The target is 1-phosphofructokinase from Gammaproteobacteria.

Target sequence: MTDLNFSGFEVTPSDWERFVNDSLTWLGQFDMVCVSGSLPSGVSPEAFTDWMTRLRSQCPCIIFDSSRDALVAGLKASPWLVKPNRRELEIWAGRKLPELKDVIEAAHALREQGIAHVVISLGAEGALWVNASGEWIAKPPSVEVVSTVGAGDSMVGGPDLRPADA

Starting minibinder: MVALAKREGDKLRVKTFWFGSDGKPRSREYYIPISELEKPGSADDYYLYYVYDPENDISNSFLIDKEN

Backbone model:
């Protein structure tokens, strides 16, 4: 059977229920949780928040690394760590954050909602980590400005965009 | 997607749940040596580890207490 719509299949309520039940059932054998990606098509923000809250009640060490669509819903569940990028933080804050000091202020405000760790992706500048102990910047391995000027035919062939850790 | 993880000795046990392009729930379980993970970022009490999921082209993050 060839589908007429080629992307973004809506998740049915029964398939959402299976996903929720399976993740919660298996959670008892694990002690760390990372929720990532976007809000699944067909899933309401309220259903997403409810699921996250149920995960949180069983495993307090939830890391939430969401895209824009899921951010507000996931934050309502008070995840233990969140990893927004600057634009996502701006959307949450309702304003632009042009300087690092603005990002730091917004990250602390987000933390005051009950989130223990806020890690902000700063792209090439690394990541900002904010918690009860303060804030700092963890820099990724630098591409060190891999130059194409002297090579003419070369492509940008630097190392991987960044390591998984900051 | 959601990734569940547990440290079992020198390996991290990972079980992931996601929706396929057909909207159906999927899951997979695997182990990865912690020595193969990206160098951790750290806070006072924690290391941050990244686990790349090539099937979904996404990295999952886990925070491990330095005292564990």
């Amino acid at each position: 059977m060839t589908d007429l719509n080629f992307s973004g299949f809506e998740v049915t309520p029964s398939d959402w229920e299976r996903f929720v039940n399976d993740s919660l059932t298996w959670l008892g054998q694990f002690d760390m949780v990372c929720v990532s990606g976007s809000l699944p098509s067909g899933v309401s923000p309220e259903a997403f928040t409810d699921w996250m809250t149920r995960l949180r009640s069983q495993c307090p060490c939830i890391i939430f690394d969401s895209s824009r669509d899921a951010l507000v819903a996931g934050l309502k569940a008070s995840p233990w760590l969140v990893k927004p990028n600057r634009r996502e933080l701006e959307i949450w804050a309702g304003r632009k954050l042009p300087e690092l000091k603005d990002v730091i202020e917004a990250a602390h405000a987000l933390r005051e909602q009950g989130i223990a760790h806020v890690v902000i992706s700063l792209g090439a500048e690394g990541a900002l980590w904010v918690n009860a102990s303060g804030e700092w910047i963890a820099k990724p391995p630098s591409v060190e400005v891999v130059s194409t000027v002297g090579a003419g035919d070369s492509m940008v062939g630097g190392p991987d965009l960044r390591p998984a850790d900051a | 997607m959601v990734a569940l993880a547990k440290r079992e000795g020198d390996k991290l046990r990972v079980k992931t749940f996601w929706f396929g392009s057909d909207g159906k729930p999927r899951s997979r379980e695997y182990y990865i040596p912690i020595s193969e993970l990206e160098k951790p970022g750290s806070a006072d009490d924690y290391y941050l580890y990244y686990v790349y999921d090539p099937e979904n082209d996404i990295s999952n993050s886990f925070l491990i207490d330095k005292e564990n």

Every structure and every effect on binding described here comes from computation, not from an experiment.

## Step 1: V2D, A5I, K15I, P25R

With these changes in place, the binder is predicted to fall far behind the starting design, which stays as the template. The variant cannot be placed reliably, so its contacts are unknown. Binder V2 normally sits against target F19, V35 and W51. Burying a charge among those hydrophobic residues is a plausible cause, though the other changes may contribute.

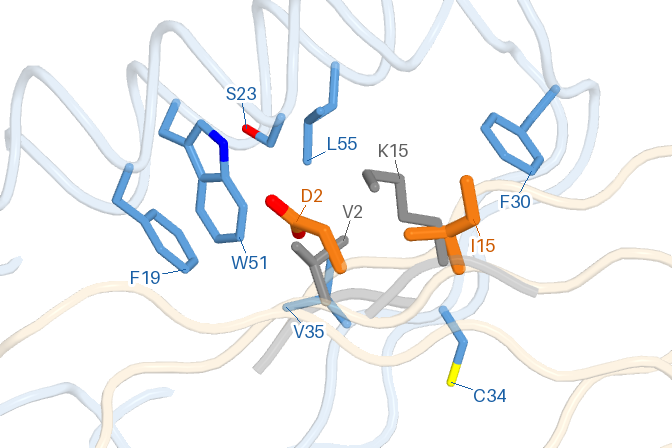
V2D and K15I laid onto the earlier pose near target F19, F30 and W51, with old side chains gray, new ones orange and target residues blue. These views use one predicted model apiece and draw its polar contacts as dashes; the description keeps to bonds found in a majority of the models.

## Step 2: K39L, P40Q, G41H, A43I

If these strand 4 changes were made, binding would probably improve. Binder G41 only grazes target W129, whereas H41 lies against A127, W129 and A138. Binder I43 keeps the alanine's partners, target W129 and W136, while L39 and Q40 make only marginal contact. Binder Y50 also gains a hydrogen bond to target K83. Better coverage of the tryptophans likely helps, and this variant becomes the template.

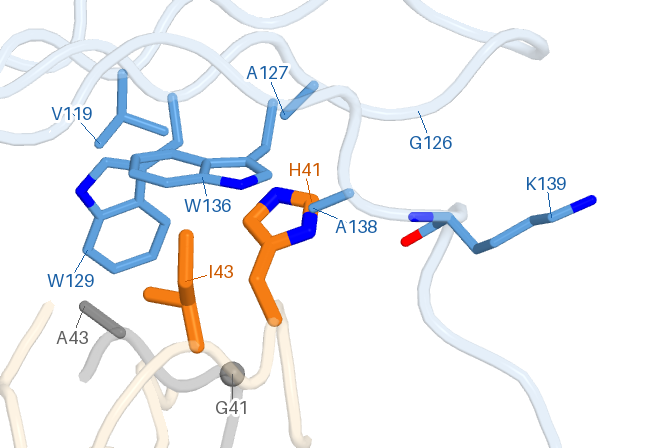
G41H and A43I beside target A127, W129, W136 and A138.

## Step 3: A5V, F17Y, S61F

This set appears detrimental to predicted binding and is dropped. Binder V5 keeps the alanine's contacts, Y17 gains hydrogen bonds to target D22 but leaves W26, and F61 loses target I63. The binder also shifts, making blame hard to assign.

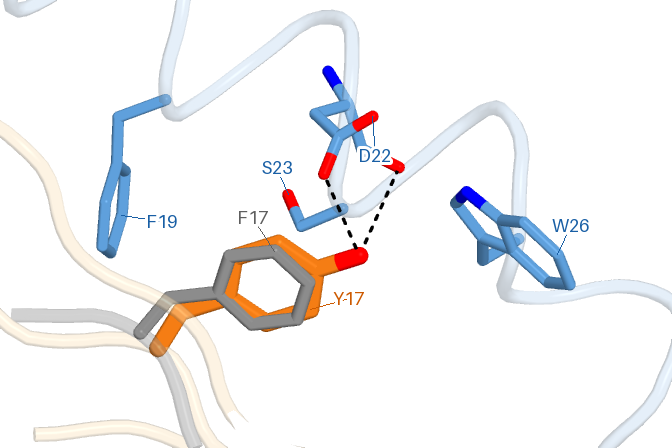
F17Y among target F19, D22, S23 and W26.

## Step 4: F17Y, D22L, L39F

With these changes, the modelled binder roughly matches the template, which is kept. Binder Y17 again hydrogen-bonds to target D22, this time retaining W26 but losing S23. Binder residue 22 still only brushes target F9, and F39 finds no steady partner. Small gains and losses may cancel.

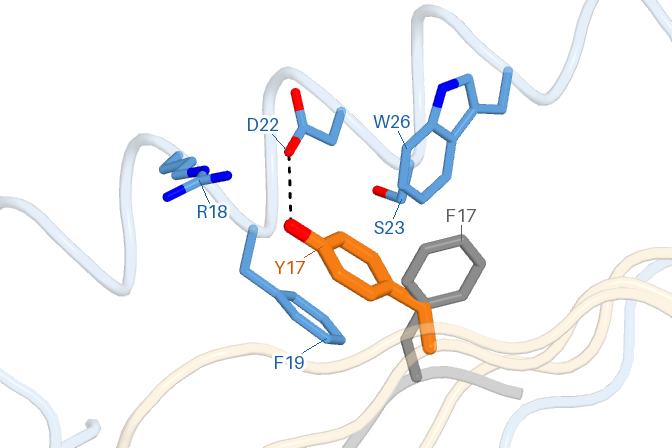
F17Y against target R18, F19, D22 and W26.

## Step 5: A5W, K6W, F62W

If these tryptophans were introduced, binding would probably be severely compromised. Binder W5 touches more side chains but loses the backbone hydrogen bonds to target D31 and M32. Binder W6 stays on target F30, while W62 abandons target M32, V33 and C34 for G158. The pose shifts, suggesting too much bulk where the strands meet. The template stands.

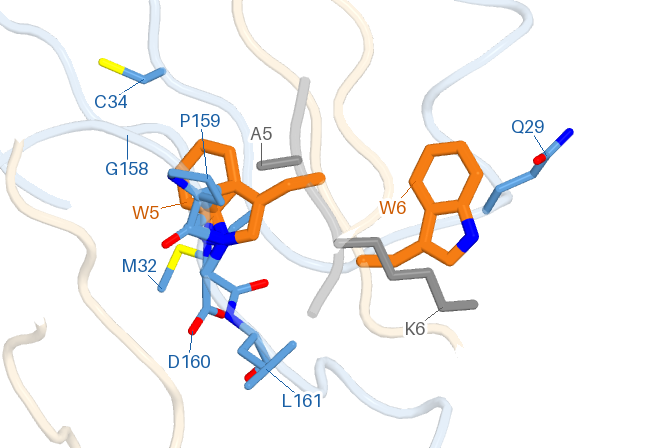
A5W and K6W near target Q29, M32 and C34.

## Step 6: V2I, R13E, P25Y

Together these appear inconsequential for predicted binding and are not kept. Binder I2 reaches further into its pocket, adding target S23, V33 and L55, and binder Y25 hydrogen-bonds to target D22. Possibly offsetting this, binder E13 loses the hydrogen bond to target Q29, and binder K24 loses its salt bridge to target D15.

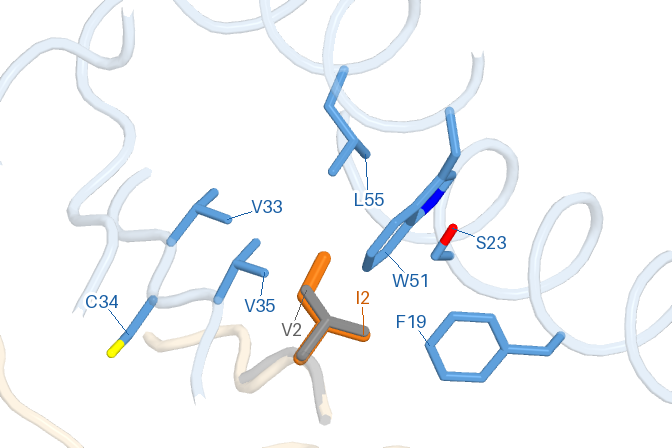
V2I among target F19, V33, V35, W51 and L55.

## Step 7: V2L, L4W, L48N, I58N

With this set in place, the binder is predicted to underperform the template, which stays. Binder W4 adds target L55 and C59, but binder L2 loses target F19 and V35. The asparagines replace packing against target W129 and S36 with hydrogen bonds to K83 and S36, which may not repay the lost hydrophobic contact.

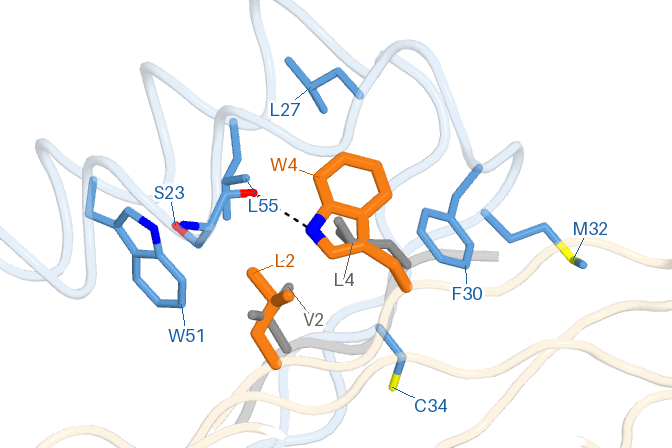
L4W and V2L near target L27, F30, W51 and L55.

## Step 8: S21D, D22L, D44P

If these changes were made, binding would probably be stronger. Binder P44 rests on target W136, where the aspartate only skimmed N131. Binder L22 settles against target F9, D21 has no steady contact, and binder Y46 gains target H117 and W129. D22L brought no net gain in step 4, so I suspect the proline, which may also stiffen its loop. All three changes enter the template.

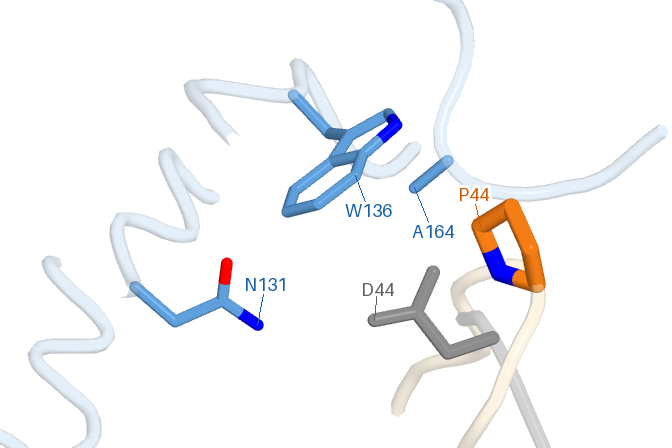
D44P beside target N131 and W136.

## Step 9: A5W, R7F, G23Y, S61T

This combination appears highly detrimental to predicted binding and is discarded. Binder W5 keeps its backbone bonds this time, and F7 remains peripheral. Binder Y23 spreads over the target loop around F9, and T61 hydrogen-bonds to target D65. Despite these additions, the pose shifts and binder V2, F17 and L22 each lose contact with a partner. Crowding at position 5 is again a possibility.

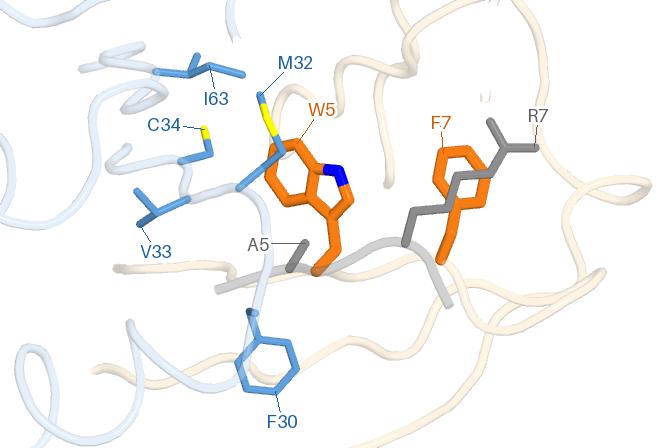
A5W and R7F near target M32, V33, C34 and I63.

## Step 10: V14I, I43W, P44I, S61M

With these changes, the binder is expected to trail the template, so none is kept. Binder W43 and I44 both lose target W136, while binder H41 and Y46 come away from target W129. Binder M61 adds target I63 and D65, and I14 stays out of the interface. Disrupted packing on the tryptophans seems the likeliest cost.

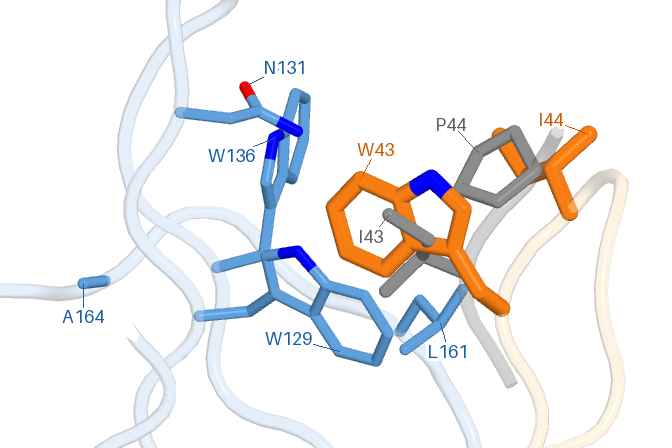
I43W and P44I near target W129, W136 and L161.

## Step 11: L39K, Q40F, H41G, I43A

If these changes were made, binding would probably suffer badly. Binder G41 gives up all the histidine's contacts, A43 loses target W136, and K39 has no steady partner. Binder F40 trades the glutamine's hydrogen bond to target K83 for contact with P141, and the pose moves. This largely undoes step 2, supporting the value of that stretch. The template is unchanged.

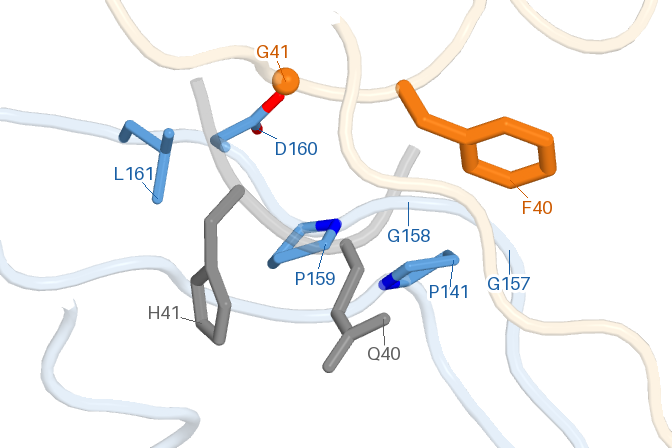
Q40F and H41G near target P141 and G157 to L161, with the old binder laid onto the new pose.

## Step 12: A3I, R13M, W18F

These appear very harmful to predicted binding and are dropped. Binder I3 keeps its backbone bond to target C34, but binder N60 and F62 lose their packing there, as though the larger side chain displaced them. Binder M13 also forfeits the hydrogen bond to target Q29, while residue 18 stays marginal.

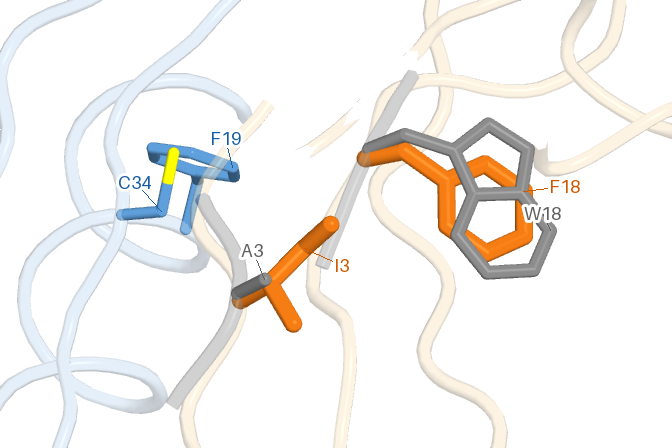
A3I and W18F with target F19 and C34.

## Step 13: L22D, Q40F, H41G, S61V

With this set in place, the modelled binder underperforms the template, which is retained. Binder F40 exchanges the bond to target K83 for packing on V119 and A127, and binder V61 adds target I63. However, binder D22 loosens from target F9, and G41 hardly reaches target W129. The phenylalanine apparently cannot make up for these losses.

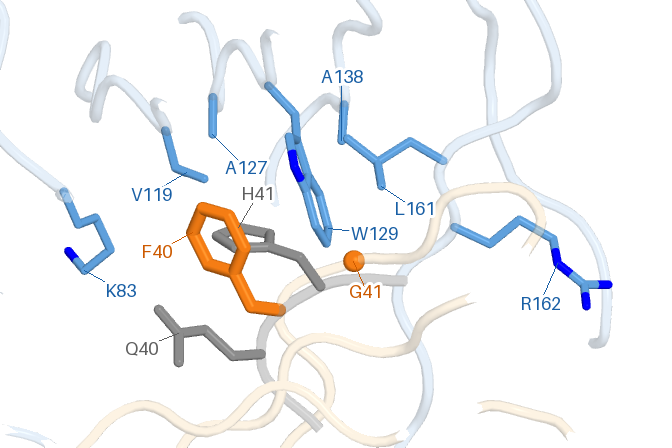
H41G and Q40F near target K83, V119, A127 and W129.

## Step 14: N60L, S61I, L63V

If these strand 6 changes were made, binding would probably improve. Binder L60 stays on target C34 but gives up a hydrogen bond to S36. Binder I61 extends from target K83 to I63 and D65, and binder V63 keeps target W80 while swapping W129 for I63. Aliphatic side chains plausibly suit this largely nonpolar face of the target's sheet, though no single change can take the credit. This becomes the template.

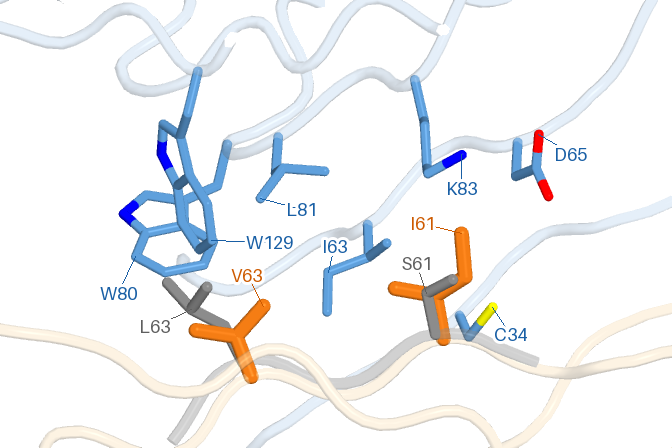
L63V and S61I against target I63, D65, W80 and K83.

## Step 15: L22F, L39K, D45L

This set appears strongly detrimental to predicted binding and is not kept. Binder F22 makes firmer contact with target F9, while K39 and L45 have no steady partners. Yet the pose shifts, separating binder H41 from target W129 and binder I43 from target W136. The changed residues' own contacts do not explain why.

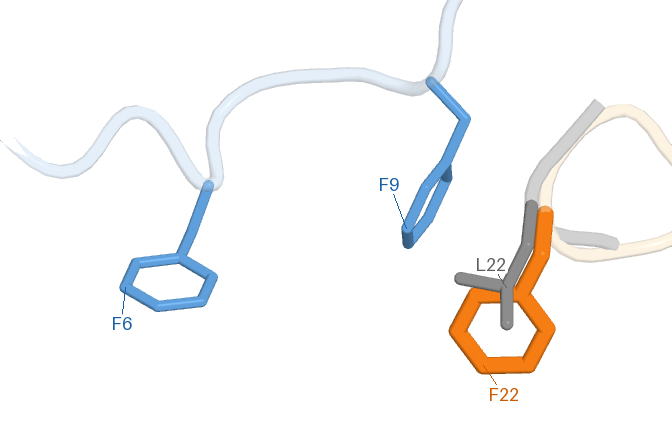
L22F beside target F6 and F9.

## Step 16: L4F, F17Y, K24T

With these changes, the binder is predicted to be about level with the template, which stays. Binder F4 keeps the leucine's partners and adds target S23. Binder Y17 hydrogen-bonds to target D22, while T24 loses the salt bridge to target D15, perhaps an even trade.

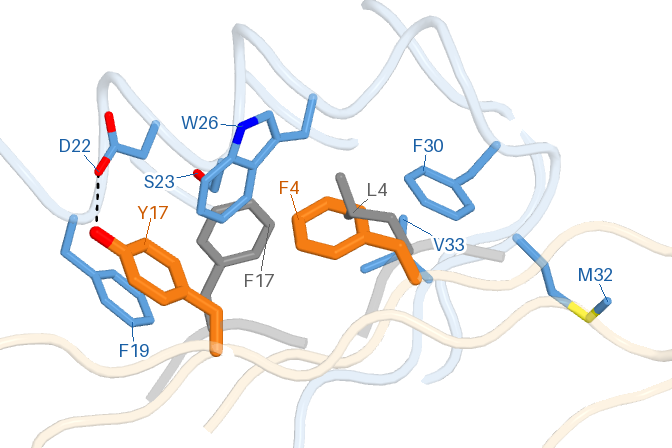
L4F and F17Y near target D22, S23, W26 and F30.

## Step 17: A3T, H41E, I43E

If these changes were made, binding would probably be much weaker, so the template stands. The glutamates still reach target W129, and binder E43 hydrogen-bonds to target N131, but holding charges against tryptophan rings is likely costly. Binder T3 keeps its backbone bond, yet binder L60 and F62 lose target C34, echoing step 12.

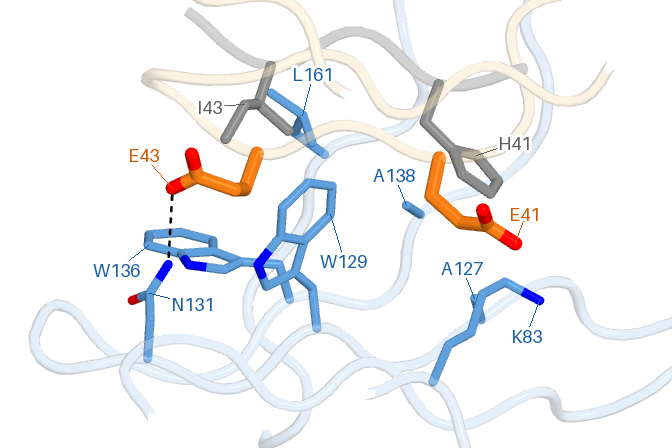
H41E and I43E near target W129, N131 and W136.

## Step 18: M1W, G20L, F62Y

These appear severely detrimental to predicted binding and are dropped. Binder W1 simply retains the backbone bond to target S36, and binder L20 only grazes target F9. Binder Y62 loses target C34, perhaps because its hydroxyl fits poorly there. Binder V2, F17 and K24 also lose contacts along the target helix.

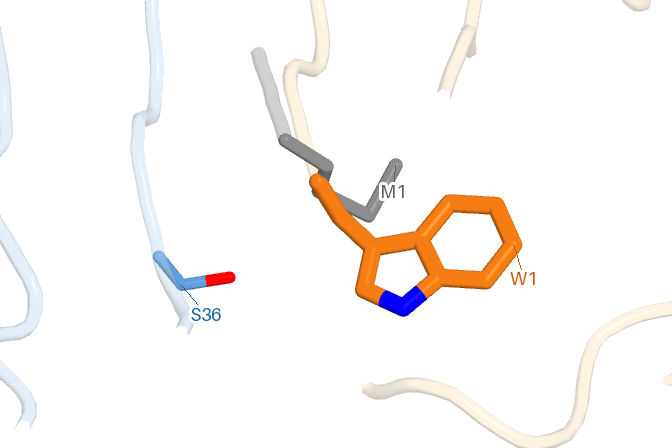
M1W beside target S36.

## What the predictions favor

The best design is the template from step 14, predicted to bind far better than the start. It carries S21D, D22L, K39L, P40Q, G41H, A43I, D44P, N60L, S61I and L63V.

Final sequence: MVALAKREGDKLRVKTFWFGDLGKPRSREYYIPISELELQHSIPDYYLYYVYDPENDISLIFVIDKEN

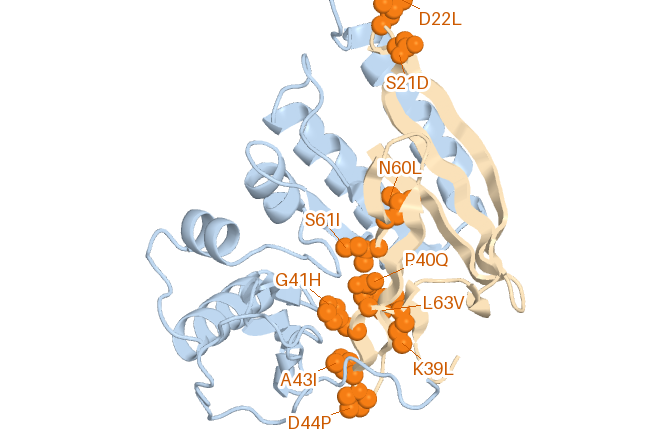
The final complex, with the target pale blue, the binder pale orange and side chains that differ from the start as orange spheres.

Because changes always come in groups, preferences at single positions are inferences. The predictions favor a binder whose residues 1, 3 and 5 pair through their backbone with the target strand from D31 to S36. They favor alanine at 3 and 5, since every variant enlarging either fares worse. Binder positions 2, 4, 17 and 19 supply hydrophobic side chains around the target helix bearing F19 and W26. There is some latitude here, as I2, F4 and Y17 each occur in neutral variants. Binder R13 and K24 add polar contacts, each lost in a neutral variant.

The predicted gains lie mainly on the target's sheet. Binder H41, I43 and P44 cover target W129 and W136, supported by binder Y46 and L48. Binder L60, I61, F62 and V63 present a hydrophobic surface to target M32, C34, I63 and W80.

The predictions disfavor acidic residues at binder positions 2, 41 and 43, glycine at 41, and either alanine or tryptophan at 43. They also disfavor anything that pulls binder F62 off target C34, and extra bulk that wins local contacts while shifting the whole binder.